The target was a phosphopantetheine-binding protein from Streptosporangiaceae.

Target sequence: MENVRQQALSRIFADVLGVARVGADDNFFDLGGNSIMAMTIVNRVRDELDGKVTARLFYRWPTIAGLDQNVDFGAAPGDLTARYAE

Starting minibinder sequence: DIIYNEEEEVIRTSDNLYIDLSKYKNIKEIYALIIDLDGDDSEDDVLASANPDILTFSDGILRINMKDMPKGHRYLIMLTIIVDDQ

Computed backbone of the complex, before any changes:
Amino acid sequence: MENVRQQALSRIFADVLGVARVGADDNFFDLGGNSIMAMTIVNRVRDELDGKVTARLFYRWPTIAGLDQNVDFGAAPGDLTARYAE
Amino acid sequence: DIIYNEEEEVIRTSDNLYIDLSKYKNIKEIYALIIDLDGDDSEDDVLASANPDILTFSDGILRINMKDMPKGHRYLIMLTIIVDDQ
Repeated sequence: MENVRQQALSRIFADVLGVARVGADDNFFDLGGNSIMAMTIVNRVRDELDGKVTARLFYRWPTIAGLDQNVDFGAAPGDLTARYAE
Repeated sequence: DIIYNEEEEVIRTSDNLYIDLSKYKNIKEIYALIIDLDGDDSEDDVLASANPDILTFSDGILRINMKDMPKGHRYLIMLTIIVDDQ
């Protein structure tokens, strides 16, 4: 069960991978991700979630939970609702 | 089209890296995501797909020009190789 940020990340992962659902601990590259898709994820996380992610960070933490825990999103973890109020 | 994925970790010791892709016939396009594993979290990643300054492919050999990348660093090279399936 994921928090709101993890739900947003799951939607991004699922959309880029072309699958219905991605679990918080599923490894992006094990699910068939490639370098093009990886940069698409990085760019979408930057644009939609304001996450400070690079390809290096994504390679190190290629799961939703890993990104949620290790990427700087500029607000308290797990509360995307507060970001939308801004 | 058929998509192949390969990865390799290298230490940059020269200006050019050569990768033998002669096993793939009818390559349509090659993408290379180059990740500086010794870089910091703020470094830009390199996705080279249509940049002739970085990627050159001839006679089954992919040349990656690493001249402007730090020497002595470890790099992960993630290739996405698109093959015409006619």

The structures and binding effects described here may be plausible, but all were computed and none was measured.

## Step 1: Leu47

The binder replacement p.Leu47Phe was predicted to leave binding about the same. Leu47, on strand 4, lay against target Met39, and the larger aromatic ring also reached target Ser35 and Ile36. The wider contact brought no clear benefit, so the starting design remained the parent.

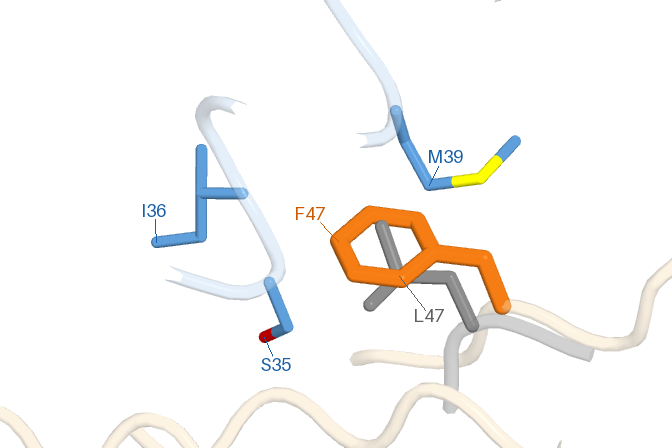
Binder p.Leu47Phe beside target Ser35, Ile36 and Met39, with the old side chain gray, the new one orange and target residues blue. The close-ups each come from a single predicted structure, whose polar contacts are dashed; the text counts only contacts that most of the models share.

## Step 2: Leu33 and Glu43

With p.Leu33Asn/p.Glu43Ala, the binder was predicted to bind far more weakly and could not be placed reliably on the target. Leu33, on strand 3, had rested against target Ser35, Met39 and Ala55, while Glu43, in a loop, only grazed target Thr54. A polar amide on that largely hydrophobic patch was the likelier cause, though the pair did not separate the effects. Neither was kept.

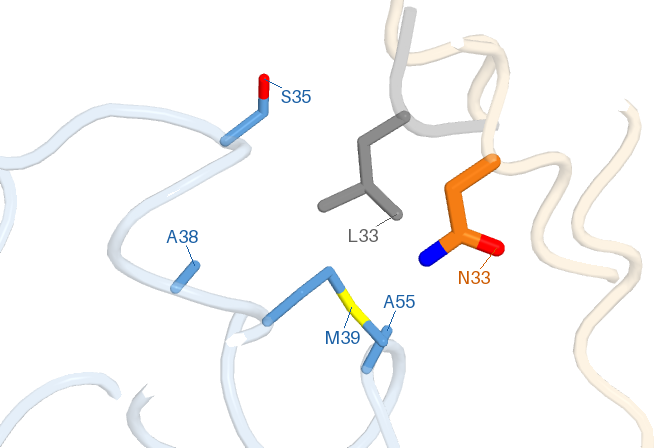
Binder p.Leu33Asn with target Ser35, Ala38, Met39 and Ala55.

## Step 3: Leu76

The replacement p.Leu76Ile was predicted to strengthen binding. Both isomers, on binder strand 7, touched target Tyr59, but binder Glu7 now also leaned on that tyrosine and hydrogen-bonded to it. Elsewhere, binder Asp45 lost its packing against target Thr54, as did binder Leu47 against target Met39. Beta-branched isoleucine suits a strand and may have settled the sheet around the tyrosine. This variant became the parent.

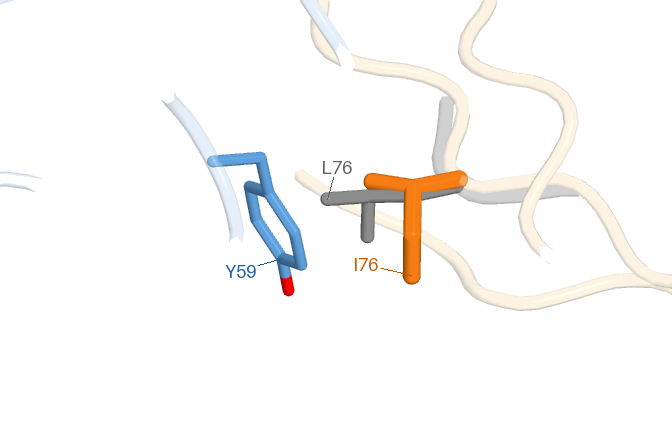
Binder p.Leu76Ile beside target Tyr59.

## Step 4: Glu29

Predicted binding was essentially unchanged by p.Glu29Gln. Neither the acid nor the amide at this position on binder strand 3 made lasting contact with the target, so the charge seemed to matter little. The parent stayed as it was.

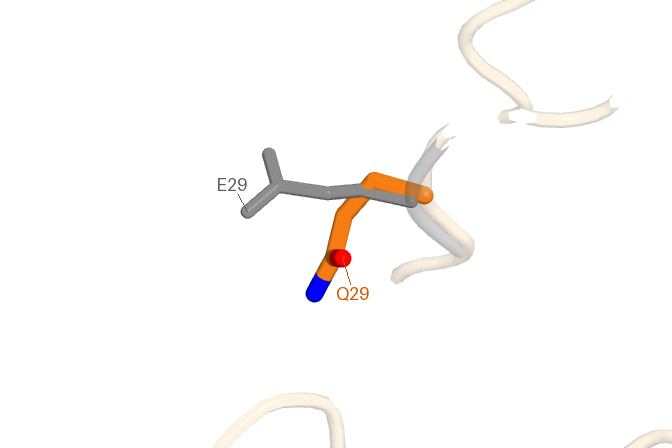
Binder p.Glu29Gln, with no target residue near enough to draw.

## Step 5: Met78

The p.Met78Ala variant was predicted to bind worse. On binder strand 7, Met78 had spanned target Phe29 and Tyr59, whereas alanine reached only Tyr59. Binder Glu7 and Leu37 also let go of that tyrosine, although binder Leu33 gained contact with it. The long, flexible methionine probably filled a space between the rings that a methyl group could not, and it was retained.

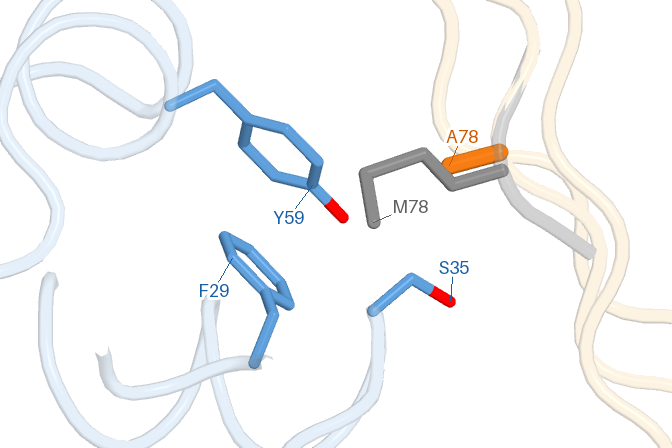
Binder p.Met78Ala with target Phe29, Ser35 and Tyr59.

## Step 6: Leu47

Made on the parent carrying Ile76, p.Leu47Phe was predicted to bind far more tightly. Here binder Leu47 had no persistent target contact, and phenylalanine covered target Ser35, Ile36 and Met39. The binder's acidic loop region shifted too: Asp36 and Asp40 gained backbone hydrogen bonds to target Arg56, and Asp41 gained one to target Thr54. Binder Gly39 lost its backbone bond to Arg56, and Asp41 its salt bridge.

The contrast with step 1 suggested that the ring's value depended on Ile76, perhaps because it filled a gap that had opened in that background. Phe47 was carried forward.

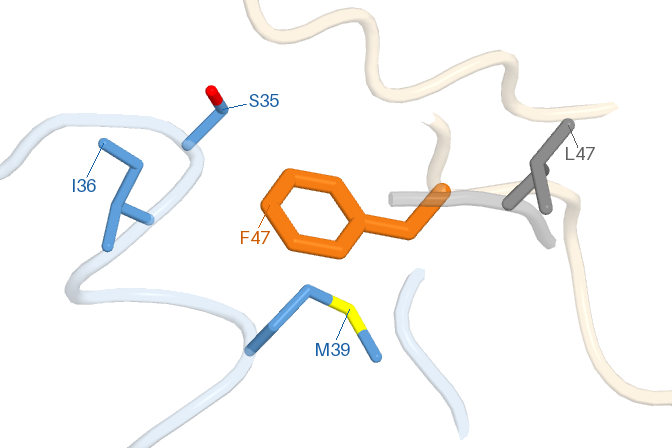
Binder p.Leu47Phe against target Ser35, Ile36 and Met39.

## Step 7: Gly39

The replacement p.Gly39Ala was predicted to weaken binding greatly. Either residue only brushed target Arg56, but the surrounding binder loop rearranged. Asp36 lost its backbone bond to Arg56, Asp41 lost its own to target Thr54, and the salt bridge to Arg56 passed from Asp45 to Asp41. A new bond from Asp45 to the backbone of target Ala55 did not compensate. Glycine may have allowed a turn that alanine resisted, and it stayed.

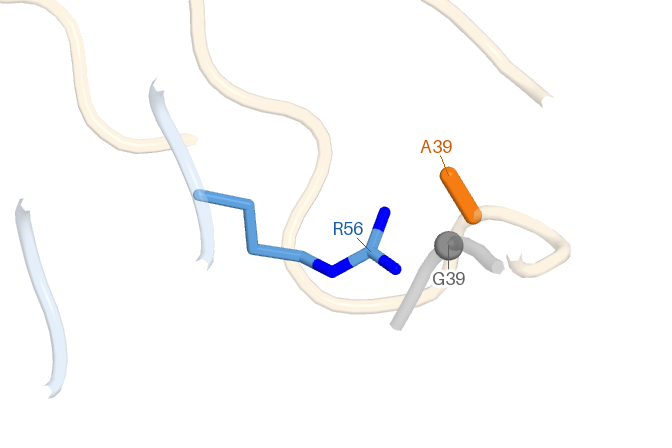
Binder p.Gly39Ala near target Arg56.

## Step 8: Leu79

With p.Leu79Val, the design was predicted to bind more weakly and was set aside. Leu79, on binder strand 7, had only skimmed target Ser35, and valine made no sustained contact. So small a difference hardly explained the result, though the shorter side chain may have supported the binder's fold less well.

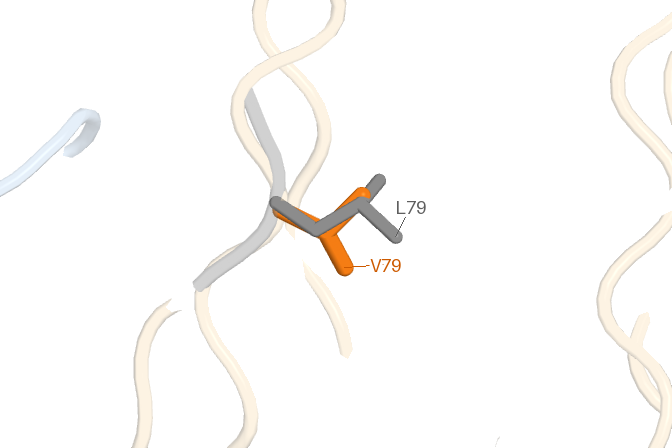
Binder p.Leu79Val, with no target residue within drawing range.

## Step 9: Ile76

The p.Ile76Phe variant was predicted to bind much worse. Phenylalanine still met target Tyr59, but binder Glu7 lost its hydrogen bond to that residue and binder Met78 lost its contact with it. In the binder loop, Asp41 released target Thr54 while Asp45 bonded to the backbone of target Ala55. The ring probably crowded a site better suited to a compact aliphatic group, and Ile76 remained.

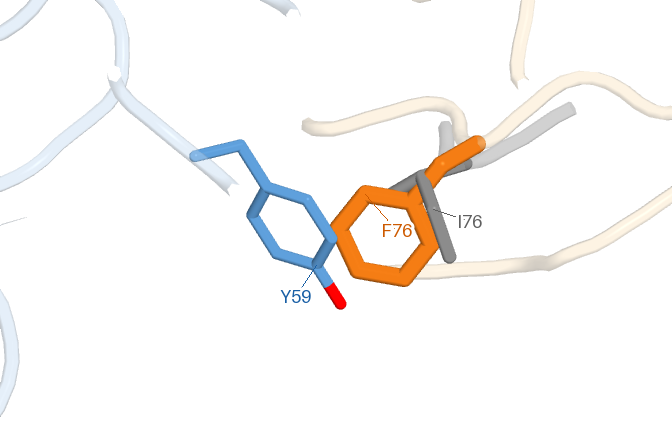
Binder p.Ile76Phe next to target Tyr59.

## Step 10: Leu33

On its own, p.Leu33Gln was predicted to weaken binding severely, and no dependable bound arrangement emerged. Binder Leu33 had covered target Ser35, Met39 and Ala55. As in step 2, an amide there would presumably have given up water without finding enough hydrogen-bonding partners. Leucine was kept.

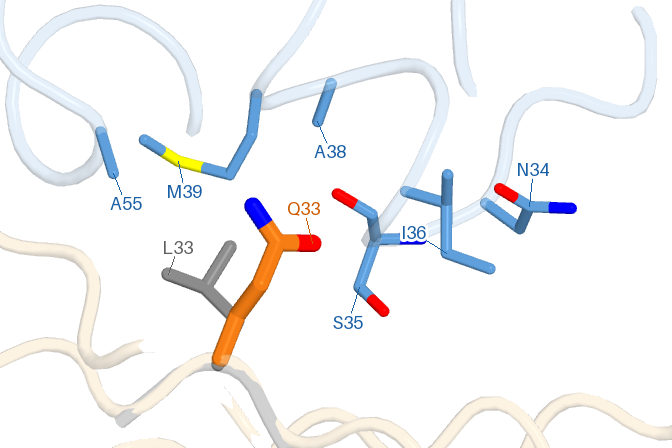
Binder p.Leu33Gln, laid onto the earlier design's pose, with target Asn34, Ser35, Ile36, Ala38, Met39 and Ala55.

## Step 11: Ile35

The binder with p.Ile35Tyr was predicted to bind far more weakly and was dropped. Ile35, on strand 3, had nestled among target Ala55, Arg56 and Tyr59. The variant's position on the target was too uncertain to read contacts from, but a long, rigid phenol may simply not have fitted.

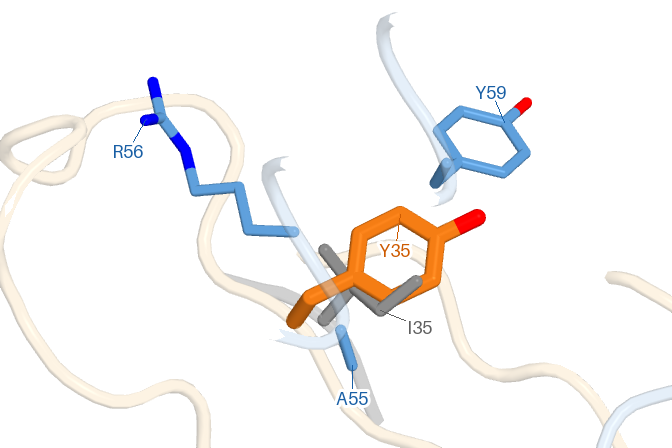
Binder p.Ile35Tyr with target Ala55, Arg56 and Tyr59.

## Step 12: Asn5

The replacement p.Asn5Tyr was predicted to make binding much worse. Asn5, on binder strand 1, had lightly touched target Asn34. Tyrosine lay against both that residue and target Phe29, and binder Thr80 also gained Asn34.

In the binder loop, however, Asp36 lost its backbone bond to target Arg56, and Asp41 left target Thr54 and Leu57 for a salt bridge with Arg56, while Asp45 bonded to the backbone of target Ala55. The bulky ring may have tilted the binder at the loop's expense. The parent was unchanged.

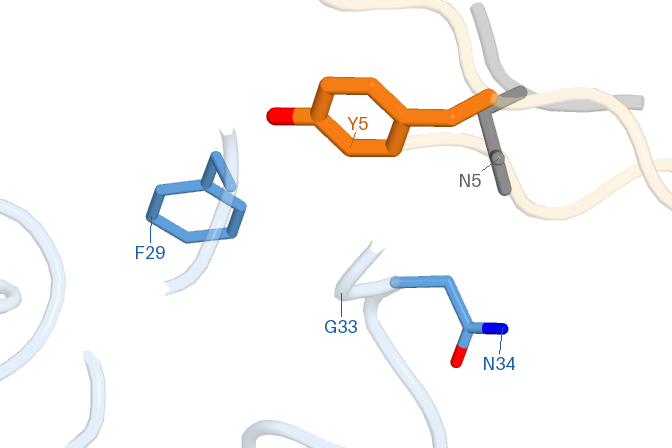
Binder p.Asn5Tyr with target Phe29, Gly33 and Asn34.

## Step 13: Phe47

Adding a hydroxyl through p.Phe47Tyr was predicted to weaken binding sharply. Tyrosine held none of the contacts that binder Phe47 had made with target Ser35, Ile36 and Met39, and binder Asp41 traded its backbone bond to target Thr54 for a salt bridge with target Arg56. The patch probably lacked room or a polar partner for the hydroxyl, so Phe47 stayed.

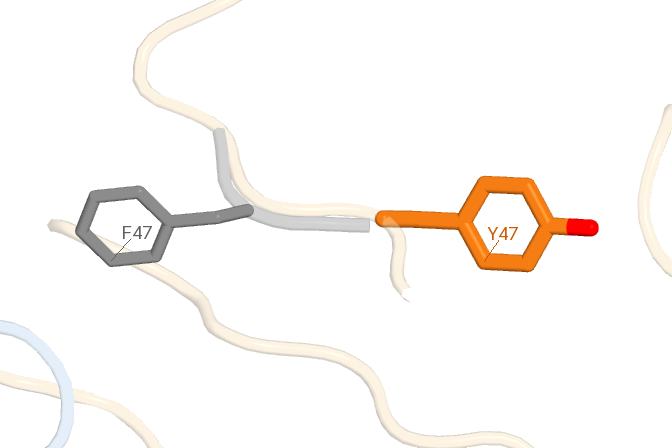
Binder p.Phe47Tyr, with the old binder laid onto the new pose and no target residue close enough to draw.

## Step 14: Asp1 and Glu29

Together, p.Asp1Glu/p.Glu29Gln were predicted to bind worse, and neither was adopted. These binder positions, at the N terminus and on strand 3, made no regular target contact before or after. Even so, the backbone bond to target Arg56 moved from binder Asp36 to Gly39, and the salt bridge from binder Asp45 to Asp41, with Asp45 gaining a bond to the backbone of target Ala55. The contacts did not explain how either replacement could cause this.

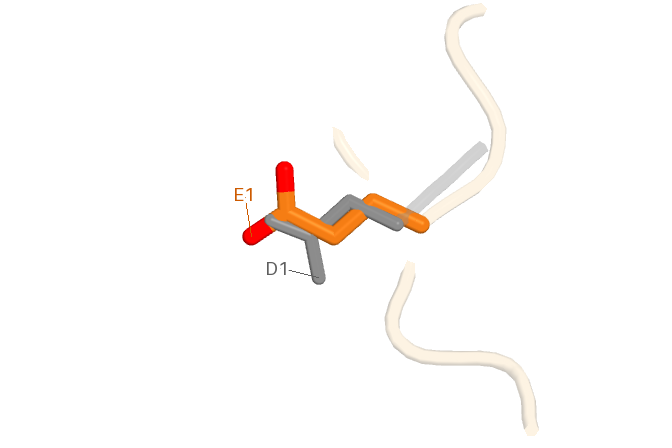
Binder p.Asp1Glu, with no target residue close enough to show.

## Step 15: Gly39

The p.Gly39Asp variant was predicted to bind far worse. Where binder Gly39 had only grazed target Arg56, aspartate made a backbone hydrogen bond to it, and binder Asp45 gained one to the backbone of target Ala55. But binder Asp41 lost target Thr54 and Leu57, and binder Asp44 lost its salt bridge to target Arg46. As with alanine, a side chain seemed to distort the loop, even one complementary in charge to arginine. Glycine remained.

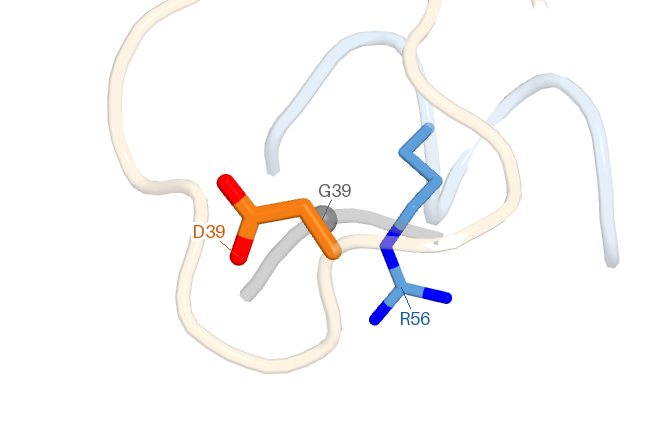
Binder p.Gly39Asp beside target Arg56.

## Step 16: Asp45

The replacement p.Asp45Val was predicted to weaken binding greatly. From the binder loop, Asp45 had pressed against target Arg56, hydrogen-bonded to its backbone and paired with its charge. Valine, with no polar side-chain atoms, lost all of this, and binder Phe47 slipped off target Ser35. Binder Asp44 picked up target Thr54 and Ala55, and binder Gly39 bonded to Arg56, but these were apparently poor substitutes. Asp45 was retained.

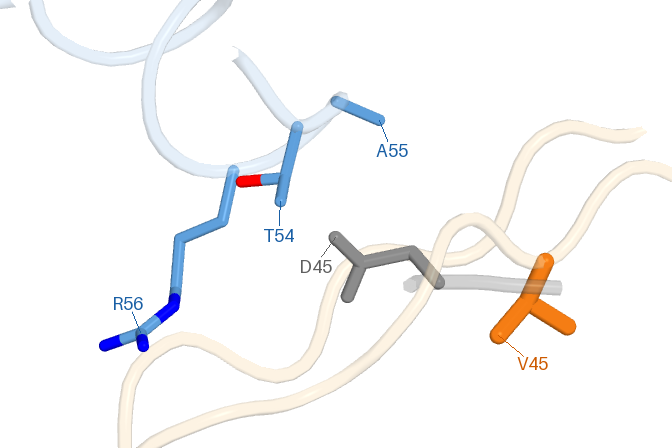
Binder p.Asp45Val with target Thr54, Ala55 and Arg56.

## Step 17: Asn5 and Ser49

The pair p.Asn5Ser/p.Ser49Asn was predicted to bind more tightly. Binder Ser5, like the asparagine before it, only brushed target Asn34, and binder loop position 49 stayed clear of the target. The visible gain was binder Thr80 settling against Asn34. A smaller residue at position 5 may have allowed a closer approach, but the same contact had appeared with tyrosine, and neither replacement could be credited alone. Both passed into the parent.

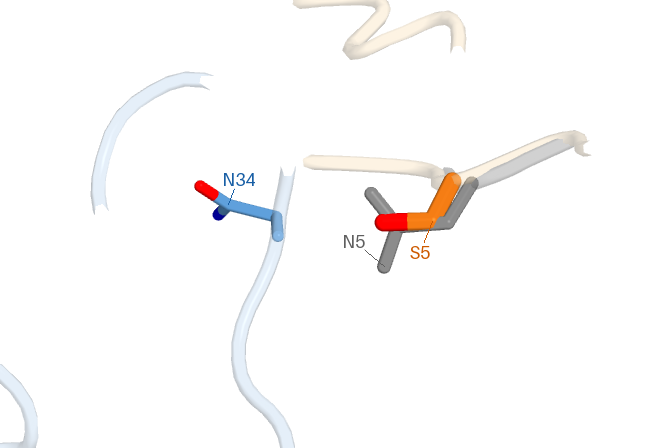
Binder p.Asn5Ser near target Asn34.

## Step 18: Gly39

On this parent, p.Gly39Ala was predicted to bind much more weakly. Alanine made a backbone hydrogen bond to target Arg56, which glycine had only skimmed, but binder Leu37 lost target Tyr59, and binder Asp41 lost target Thr54 and Leu57. Every replacement of Gly39 had broken the Asp41 backbone bond to Thr54, suggesting that the loop's shape depended on glycine. The variant was not kept.

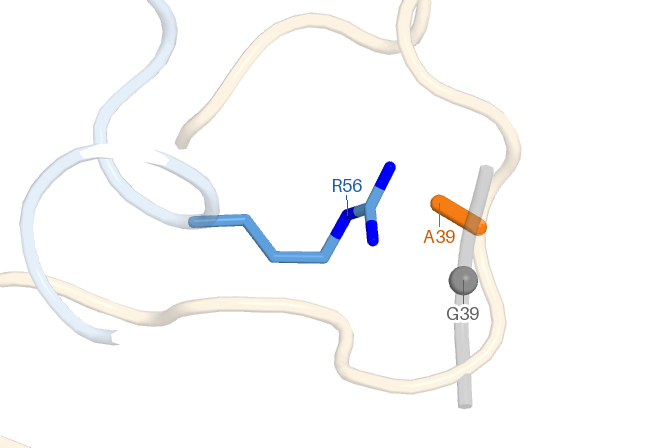
Binder p.Gly39Ala next to target Arg56.

## The design and its target

The best design carried p.Asn5Ser/p.Leu47Phe/p.Ser49Asn/p.Leu76Ile. It was predicted to bind far more tightly than the starting design, through a confidently modelled interface.

Final sequence: DIIYSEEEEVIRTSDNLYIDLSKYKNIKEIYALIIDLDGDDSEDDVFANANPDILTFSDGILRINMKDMPKGHRYIIMLTIIVDDQ

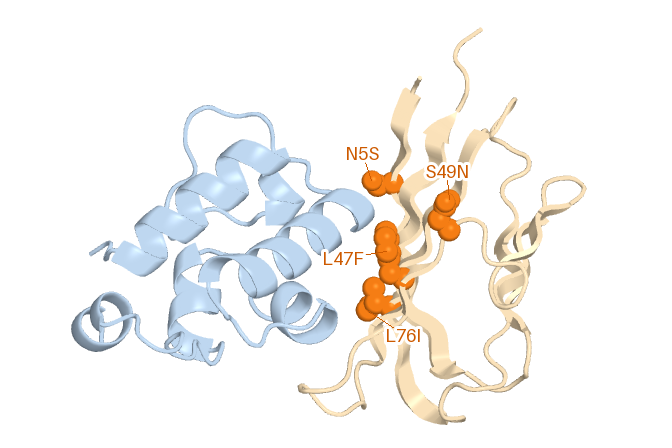
The final complex, with the target pale blue, the binder pale orange and side chains differing from the start as orange spheres.

The predictions favored a closely fitted hydrophobic sheet against the target's helices. On the binder, that meant Leu33 over target Met39 and Ala55, Phe47 over target Ser35, Ile36 and Met39, compact isoleucines at 35 and 76 beside target Tyr59, and a long Met78 reaching target Phe29. Binder Glu7 hydrogen-bonded to target Tyr59. Binder Tyr31 touched target Ile36 and binder Thr80 bonded to target Ser35, though none of these last positions was varied.

Beside the sheet, the predictions favored an acidic binder loop with glycine at 39, Asp45 engaging target Arg56, Asp44 paired with target Arg46, and a backbone bond from Asp41 to target Thr54. They disfavored amides at binder position 33, aromatic rings at 5, 35 and 76, a hydroxyl on the ring at 47, shorter side chains at 78 and 79, alanine or aspartate at 39, and valine at 45. Added contacts tended to help predicted binding only when the existing fit of sheet and loop was largely preserved.